# Side-chain swaps in a minibinder against a *Pseudoalteromonas* carrier domain-containing protein

The target was a carrier domain-containing protein from *Pseudoalteromonas*.

Target sequence: MSVQRDAVLALLKEFFEARAVVVSEADFESFDFIAAGVLDSFEVLSMIMHIEAHFGLSVPPELLLDTRNAQVGRFADAIVALA

Starting binder sequence: PNLIDLAKELVKKLEEGKLTVKDFEDVFDEMERQYGSDHKEILATRKRVIEIAKKNKRYALIALRVFIIQLLARQ

Predicted starting complex, target first:
């Protein structure tokens, strides 16, 4: 059973929309959900916990060592690679 | 010491099963030394990360690393 990239992107979009974080479609995959300052560190943790529960996986803390992995597209790729 | 490097050391300790709540406190001690012992956001974050670490050190480490990234991005 694989984790689909589009499923990760859709879940992230839903999470952001629920918190009134508006990101244009054209900029969505390049959006940095950590450095943009729109979510605090505990909201980002909540997002990660939500992803873990939805897909049945564990996100290692070293995933975010490369700060570019906070870009939505890069993050989605990293989640898919965990599966 | 570089806060990013301190957090990397905690990742290694987690992988080795040696990560403790004191390790988180030591990182916050250094953060307070660098930014001031009266920095309100750091003090509030410390309290909540330590509470999380008592229950799940992996989640506490994720929150800590995100906070450090955000703290540094404000420079």
């Amino acid at each position: 059973m694989s984790v689909q990239r589009d499923a990760v992107l859709a879940l992230l979009k839903e999470f952001f929309e629920a918190r009134a974080v508006v990101v244009s479609e054209a900029d969505f995959e390049s959006f940095d959900f950590i450095a943009a300052g729109v979510l605090d560190s505990f909201e980002v943790l909540s997002m990660i916990m939500h992803i873990e529960a939805h897909f049945g996986l564990s996100v290692p803390p070293e995933l975010l060592l490369d700060t570019r992995n906070a870009q939505v597209g890069r993050f989605a790729d990293a989640i898919v690679a965990l599966a | 010491p570089n806060l990013i490097d301190l957090a990397k050391e905690l990742v290694k300790k987690l992988e080795e099963g040696k990560l403790t709540v004191k390790d988180f406190e030591d990182v916050f001690d250094e953060m307070e030394r660098q930014y001031g012992s009266d920095h309100k956001e750091i003090l509030a974050t410390r309290k909540r990360v330590i509470e999380i670490a008592k229950k799940n050190k992996r989640y506490a480490l994720i929150a800590l690393r995100v906070f450090i990234i955000q703290l540094l991005a404000r420079q």

All structures and binding effects described here came from computation, and none was measured.

## Trial 1: R48A and F67I

The binder's Arg48, on helix 3, rested against target Phe42, while its Phe67, on helix 4, only grazed target Ser41. With R48A and F67I, the binder was predicted to be far looser than the starting design, which remained the running best.

Ala48 still touched Phe42 and Ile67 settled against Ser41, but binder Ala63 lost contact with Phe42. Disturbed packing around that ring may have contributed, although neither swap could be blamed alone.

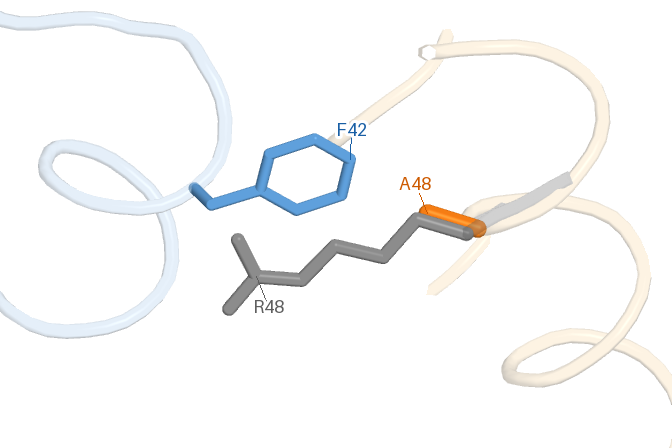
R48A beside target Phe42, with the old side chain in gray, the new one in orange and the target in blue. Dashes in these pictures mark polar contacts in a single prediction; the text follows the consensus of the predictions, so the two can differ.

## Trial 2: R58T

On helix 4, binder Arg58 formed a salt bridge with target Glu52, hydrogen-bonded to the backbone of target Val59 and lay against target Pro61. Relative to the running best, R58T seemed in the model to strongly disfavor complex formation.

Thr58 kept only the Pro61 contact. Threonine is short and uncharged, so the loss probably reflected its inability to replace the polar links.

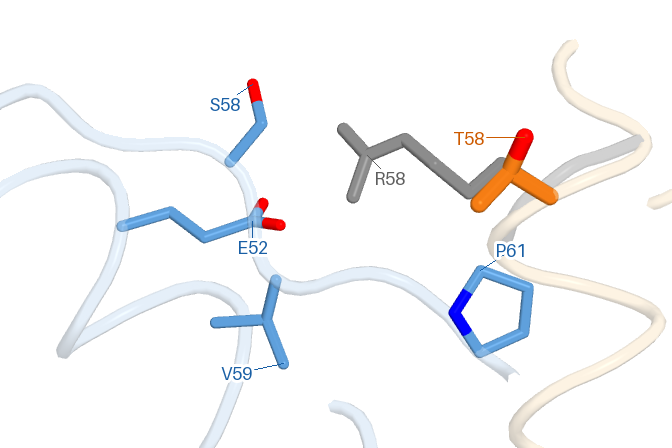
R58T with target Glu52, Ser58, Val59 and Pro61.

## Trial 3: R48F

R48F placed an aromatic ring where binder Arg48 met target Phe42. Were the binder to take on this swap, the predicted result would be a loss of binding.

Phe48 touched Phe42, but the binder's Thr45, Val49 and Ile52 no longer did. The bulky ring apparently made its contact at the expense of its neighbors on helix 3.

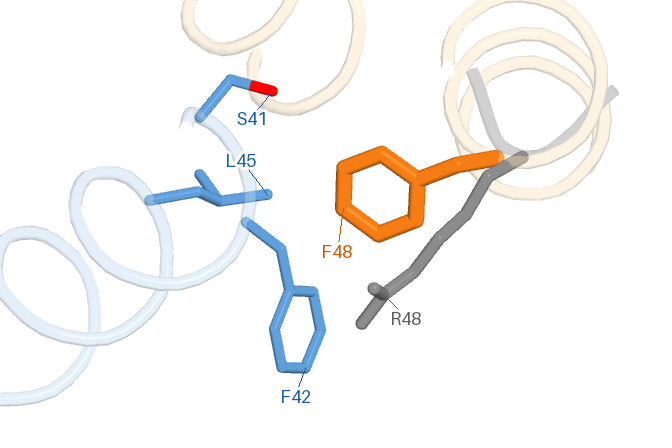
R48F with target Ser41, Phe42 and Leu45.

## Trial 4: R48K

R48K exchanged the binder arginine beside target Phe42 for another long, positive residue. In this variant, predicted recognition of the target was intact, and the running best stayed as it was.

Lys48 lay against Phe42 with the surrounding contacts preserved, suggesting that its flexible chain fitted much as arginine had.

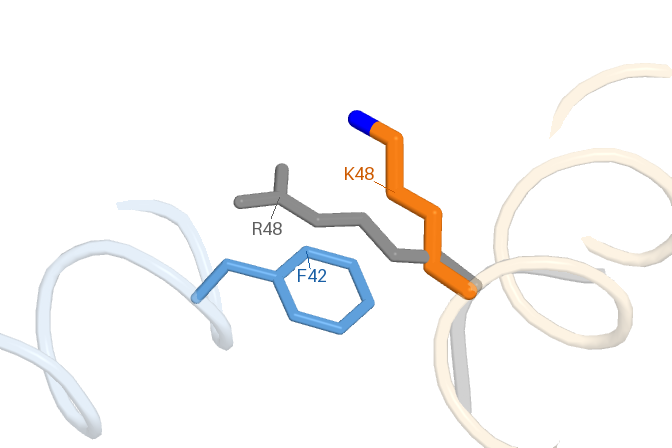
R48K beside target Phe42.

## Trial 5: R48M and A73P

R48M altered the same binder contact with target Phe42, while A73P replaced an alanine near the end of helix 4 that had no stable target partner. Per the model, the pair probably lowered affinity.

Met48 still touched Phe42 and Pro73 gained no partner, so the contacts did not explain the result. Proline lacks a backbone amide hydrogen and may have unsettled the helix, but its effect was not isolated.

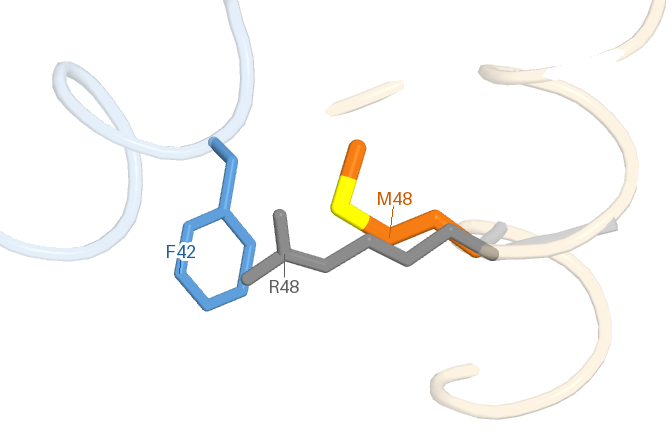
R48M beside target Phe42.

## Trial 6: L14F and V66Q

Binder Leu14, on helix 1, touched target Pro61, and binder Val66, on helix 4, sat among target Ile34, Ser41 and Val44. With L14F and V66Q, the binder was computed to be much looser than the running best.

Both new residues kept those partners, but nearby contacts shifted. Binder Ile62 left Pro61, binder Ile69 left Ile34, and binder Gln70 lost its hydrogen bond to the Ile34 backbone. New contacts with target Ser58 and Asp40 evidently did not compensate. A longer, polar glutamine may have suited the largely nonpolar site poorly, though Phe14 could also have contributed.

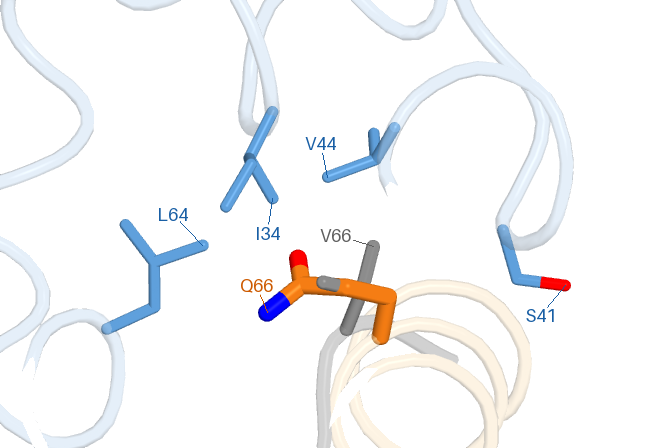
V66Q with target Ile34, Ser41, Val44 and Leu64.

## Trial 7: V66N

V66N alone replaced the binder valine lying against target Ile34, Ser41 and Val44. Relative to the running best, it appeared to sharply disfavor the modelled complex.

Asn66 retained Ser41 and Val44 and hydrogen-bonded to the Ser41 backbone, but lost Ile34. Binder Arg65 also gained a bond to the backbone of target Leu64. The added hydrogen bonds probably could not repay the lost nonpolar packing and the cost of removing an amide from water.

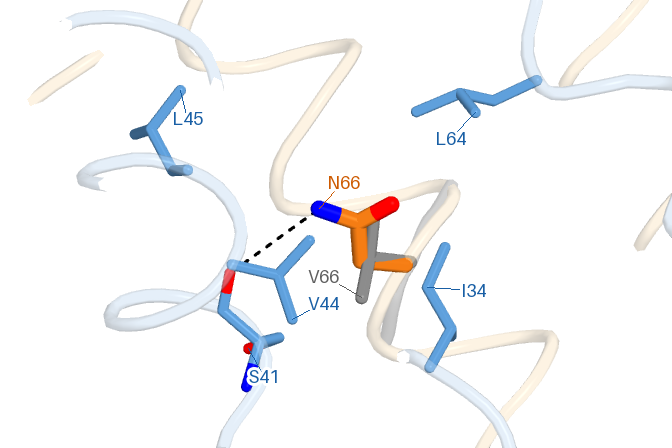
V66N with target Ile34, Ser41, Val44, Leu45 and Leu64.

## Trial 8: Y59I and R65K

On helix 4, binder Tyr59 lay across target Leu45, Met49 and Glu52, hydrogen-bonding to the last. Binder Arg65 touched target Pro61 and Leu65 and bonded to the Pro61 backbone. Were the binder to adopt Y59I and R65K, a large loss of binding would be expected.

Lys65 preserved the arginine's contacts and added target Leu64, whereas Ile59 lost Glu52. Elsewhere, contacts formed with target Ser41 and Ser58, but binder Ile62 left target Ile48 and binder Ala63 left target Phe42. Removing the tyrosine seemed the likelier cause, though the swaps were not separated.

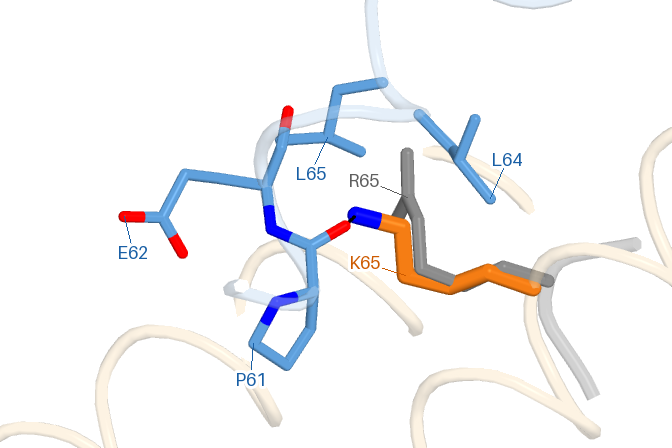
R65K with target Pro61, Glu62, Leu64 and Leu65.

## Trial 9: K8W and A73T

Binder Lys8, on helix 1, leaned on target Leu65, while binder Ala73 had no lasting contact. In the K8W and A73T variant, predicted recognition of the target was poorer.

Trp8 found no stable partner, and binder Leu14 parted from target Pro61. Thr73 reached target Ala35, and binder Arg58 met target Ser58. The losses along helix 1 may have outweighed these gains.

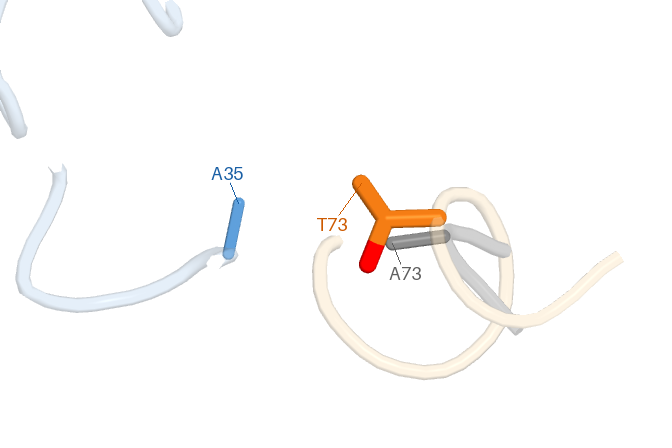
A73T beside target Ala35.

## Trial 10: E15S and R58K

Binder Glu15, on helix 1, sat near the like charge of target Glu62, and binder Arg58 engaged target Glu52, Val59 and Pro61. Per the model, E15S with R58K probably boosted affinity, and this design became the running best.

Ser15 only brushed Glu62. Lys58 kept the salt bridge, backbone bond and packing, and added a hydrogen bond to target Ser58. Binder Arg65 gained a bond to the backbone of target Leu64, while binder Leu61 left Pro61. Relief of charge repulsion, better hydrogen bonding or both could have accounted for the gain.

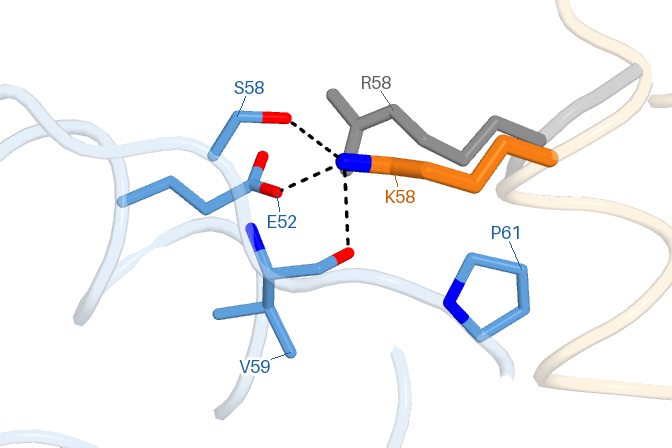
R58K with target Glu52, Ser58, Val59 and Pro61.

## Trial 11: R48K and I62V

Binder Arg48 touched target Phe42, and binder Ile62, on helix 4, nestled among target Leu45, Ile48 and Pro61. With R48K and I62V, the binder was predicted to be looser than the running best.

Lys48 kept Phe42, but Val62 reached only Leu45. Since R48K alone had been neutral in the starting design, the shorter side chain at position 62 was the probable cause.

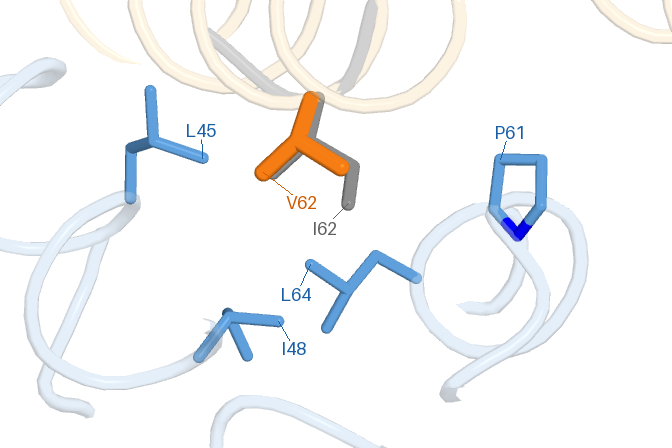
I62V with target Leu45, Ile48, Pro61 and Leu64.

## Trial 12: S37A

Ser37 lay in a binder loop without persistent target contact. Relative to the running best, S37A seemed to leave modelled complex formation unaffected, and it was not kept.

Ala37 likewise had no partner, which fitted the neutral result. A hydrogen bond appeared between binder Gln70 and the backbone of target Ser41, without evident benefit.

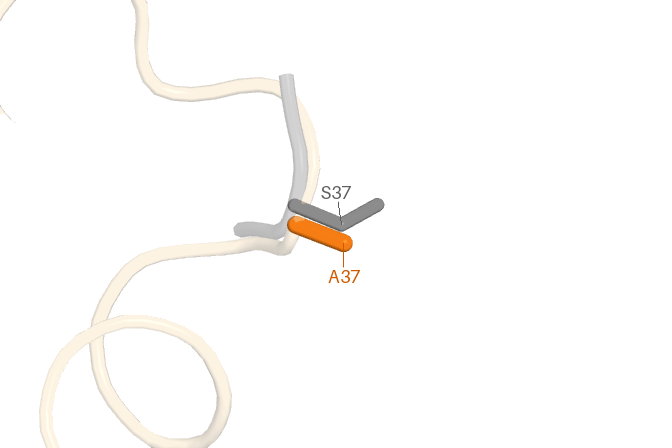
S37A, with no target residue near enough to be drawn.

## Trial 13: A73L

A73L lengthened binder Ala73, which made no regular contact from the end of helix 4. Were the binder to take on this swap, the predicted result would be improved binding, and it joined E15S and R58K in the running best.

Leu73 rested on target Ala35. Leucine suits a helix and reaches farther than alanine, so it probably extended the nonpolar interface without disturbing the rest.

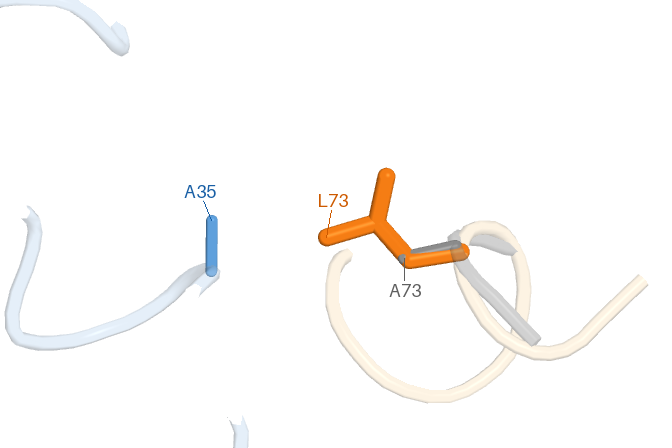
A73L beside target Ala35.

## Trial 14: V11K and F67A

In the running best, binder Val11 on helix 1 contacted target Glu62 and Leu65, and binder Phe67 skimmed target Ser41. In the V11K and F67A variant, computed recognition of the target was far poorer.

Lys11 hardly reached Glu62 despite its opposite charge, and Ala67 remained marginal. Binder Leu14 left target Pro61 as binder Leu61 and Ile62 met it. Ile62 also lost target Ile48, and binder Arg65 lost its bond to target Leu64. Either swap might have altered how the binder's helices sat against the target.

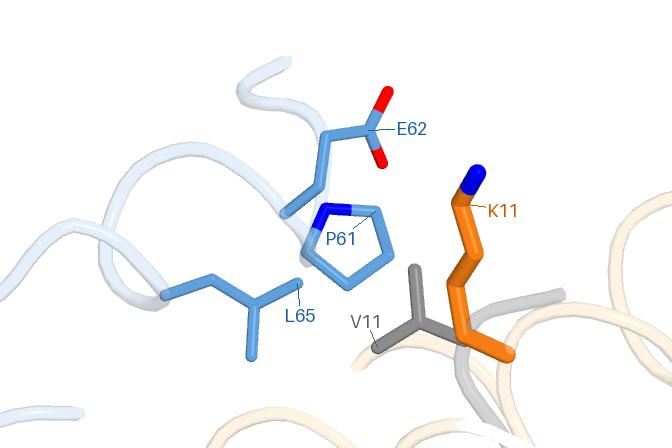
V11K with target Pro61, Glu62 and Leu65.

## Trial 15: Y59N and V66I

Binder Tyr59 covered target Leu45 and Met49 and bonded to target Glu52, while binder Val66 met target Ile34, Ser41 and Val44. Per the model, Y59N with V66I probably lowered affinity greatly.

The binder docked differently, with Asn59 making no stable contact and Ile66 lying against target Phe42 and Leu45. Loss of the tyrosine anchor, extra bulk at position 66 or both may have displaced it.

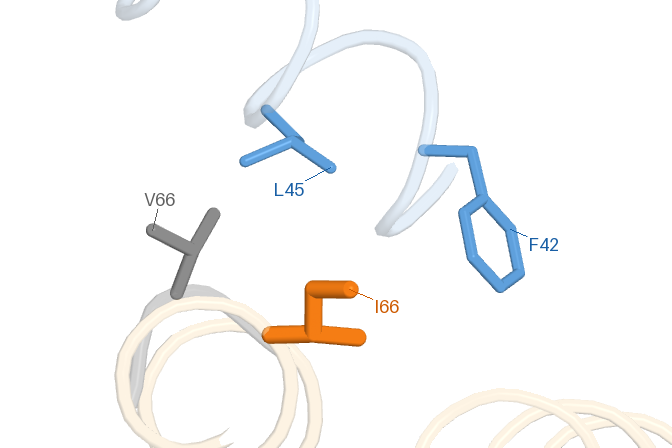
V66I with target Phe42 and Leu45, the old binder superimposed on the new pose.

## Trial 16: K58F and Y59L

Binder Lys58 and Tyr59 both engaged target Glu52, through a salt bridge and a hydrogen bond respectively. With K58F and Y59L, the binder was predicted to be far looser than the running best.

No reliable bound arrangement emerged, so new contacts could not be assigned. Neither new side chain could pair with a carboxylate, which plausibly left this end of helix 4 unanchored.

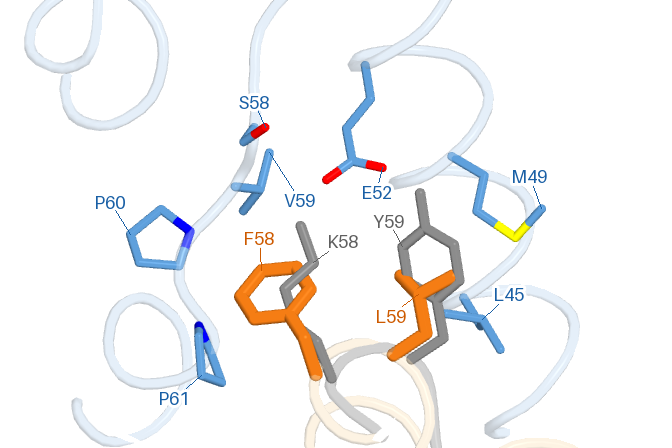
K58F and Y59L with target Leu45, Met49, Glu52, Ser58, Val59, Pro60 and Pro61.

## Trial 17: R65I

In the running best, binder Arg65 hydrogen-bonded to the backbones of target Leu64 and Leu65 and lay against the latter. Relative to that design, R65I seemed to favor complex formation in the model, and it was carried forward.

Ile65 gave up those bonds and fitted against target Pro61, Leu64 and Leu65. Binder Leu61 and Ile62 gained Pro61 and binder Ile69 reached target Thr67, although binder Val11 left Leu65. A nonpolar side chain probably matched this hydrophobic patch better than a charged one.

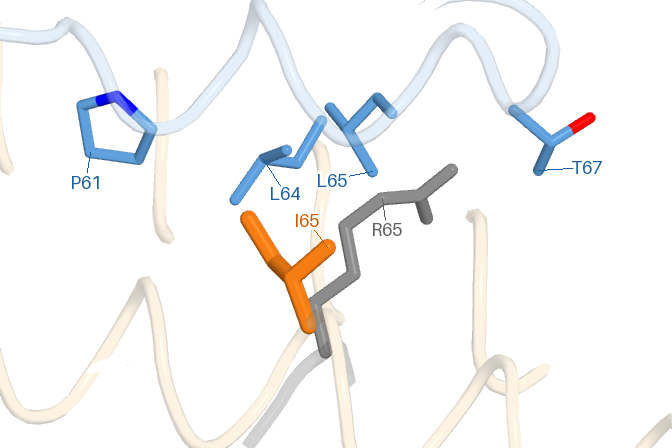
R65I with target Pro61, Leu64, Leu65 and Thr67.

## Trial 18: R48P

R48P put proline into helix 3, where binder Arg48 touched target Phe42. Were the binder to adopt it, essentially no change in binding would be expected, and the running best kept its arginine.

Pro48 still contacted Phe42, suggesting that positive charge was dispensable here. The contacts did not explain why a residue that usually strains helices was tolerated.

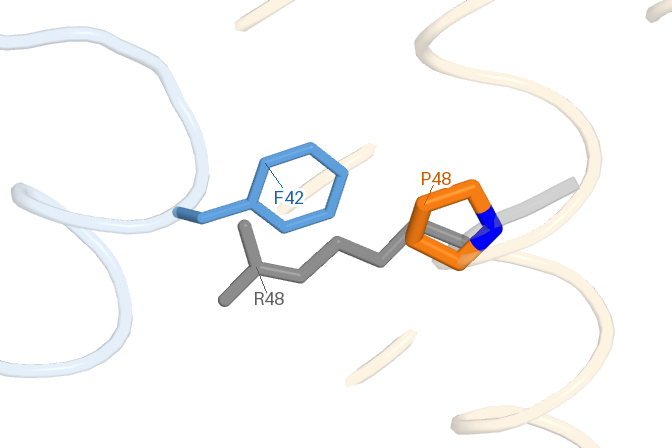
R48P beside target Phe42.

## The final design

The best design overall carried E15S, R58K, R65I and A73L. It was predicted to bind far better than the starting design, with a confidently modelled interface.

Final binder sequence: PNLIDLAKELVKKLSEGKLTVKDFEDVFDEMERQYGSDHKEILATRKRVIEIAKKNKKYALIALIVFIIQLLLRQ

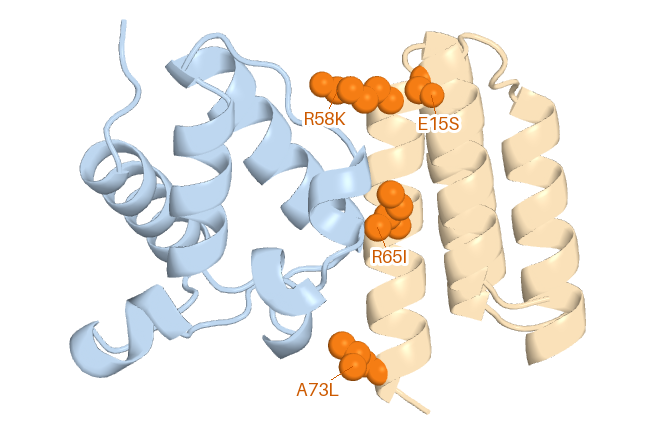
The final complex, with the target in pale blue, the binder in pale orange and the side chains that differ from the start as orange spheres.

## What the target wants from a binder

The predictions favored an interface carried by binder helix 4, with polar anchors flanking a nonpolar middle. At one end, they favored a long, positive residue at position 58 and tyrosine at 59, both engaging target Glu52. Toward the other, binder Gln70 bonded to the target backbone, although it was never swapped. The preferred aliphatic residues were Ile62 against target Leu45, Ile48 and Pro61, Ile65 against target Pro61, Leu64 and Leu65, and Val66 against target Ile34 and Val44. Binder Leu73 extended this surface to target Ala35.

In support, the binder's Thr45, Val49 and Ile52 gathered around target Phe42, while position 48 tolerated arginine, lysine or proline. On helix 1, the best design retained Val11 and Leu14 and had a neutral residue at 15 near target Glu62, though the evidence there came only from paired swaps.

The predictions argued against a short, uncharged residue at binder position 58, a polar amide at 66 and phenylalanine at 48. Less directly, they also disfavored shortening Ile62 or replacing Tyr59. On the target's hydrophobic patches, they favored well-fitted nonpolar side chains even at the cost of hydrogen bonds.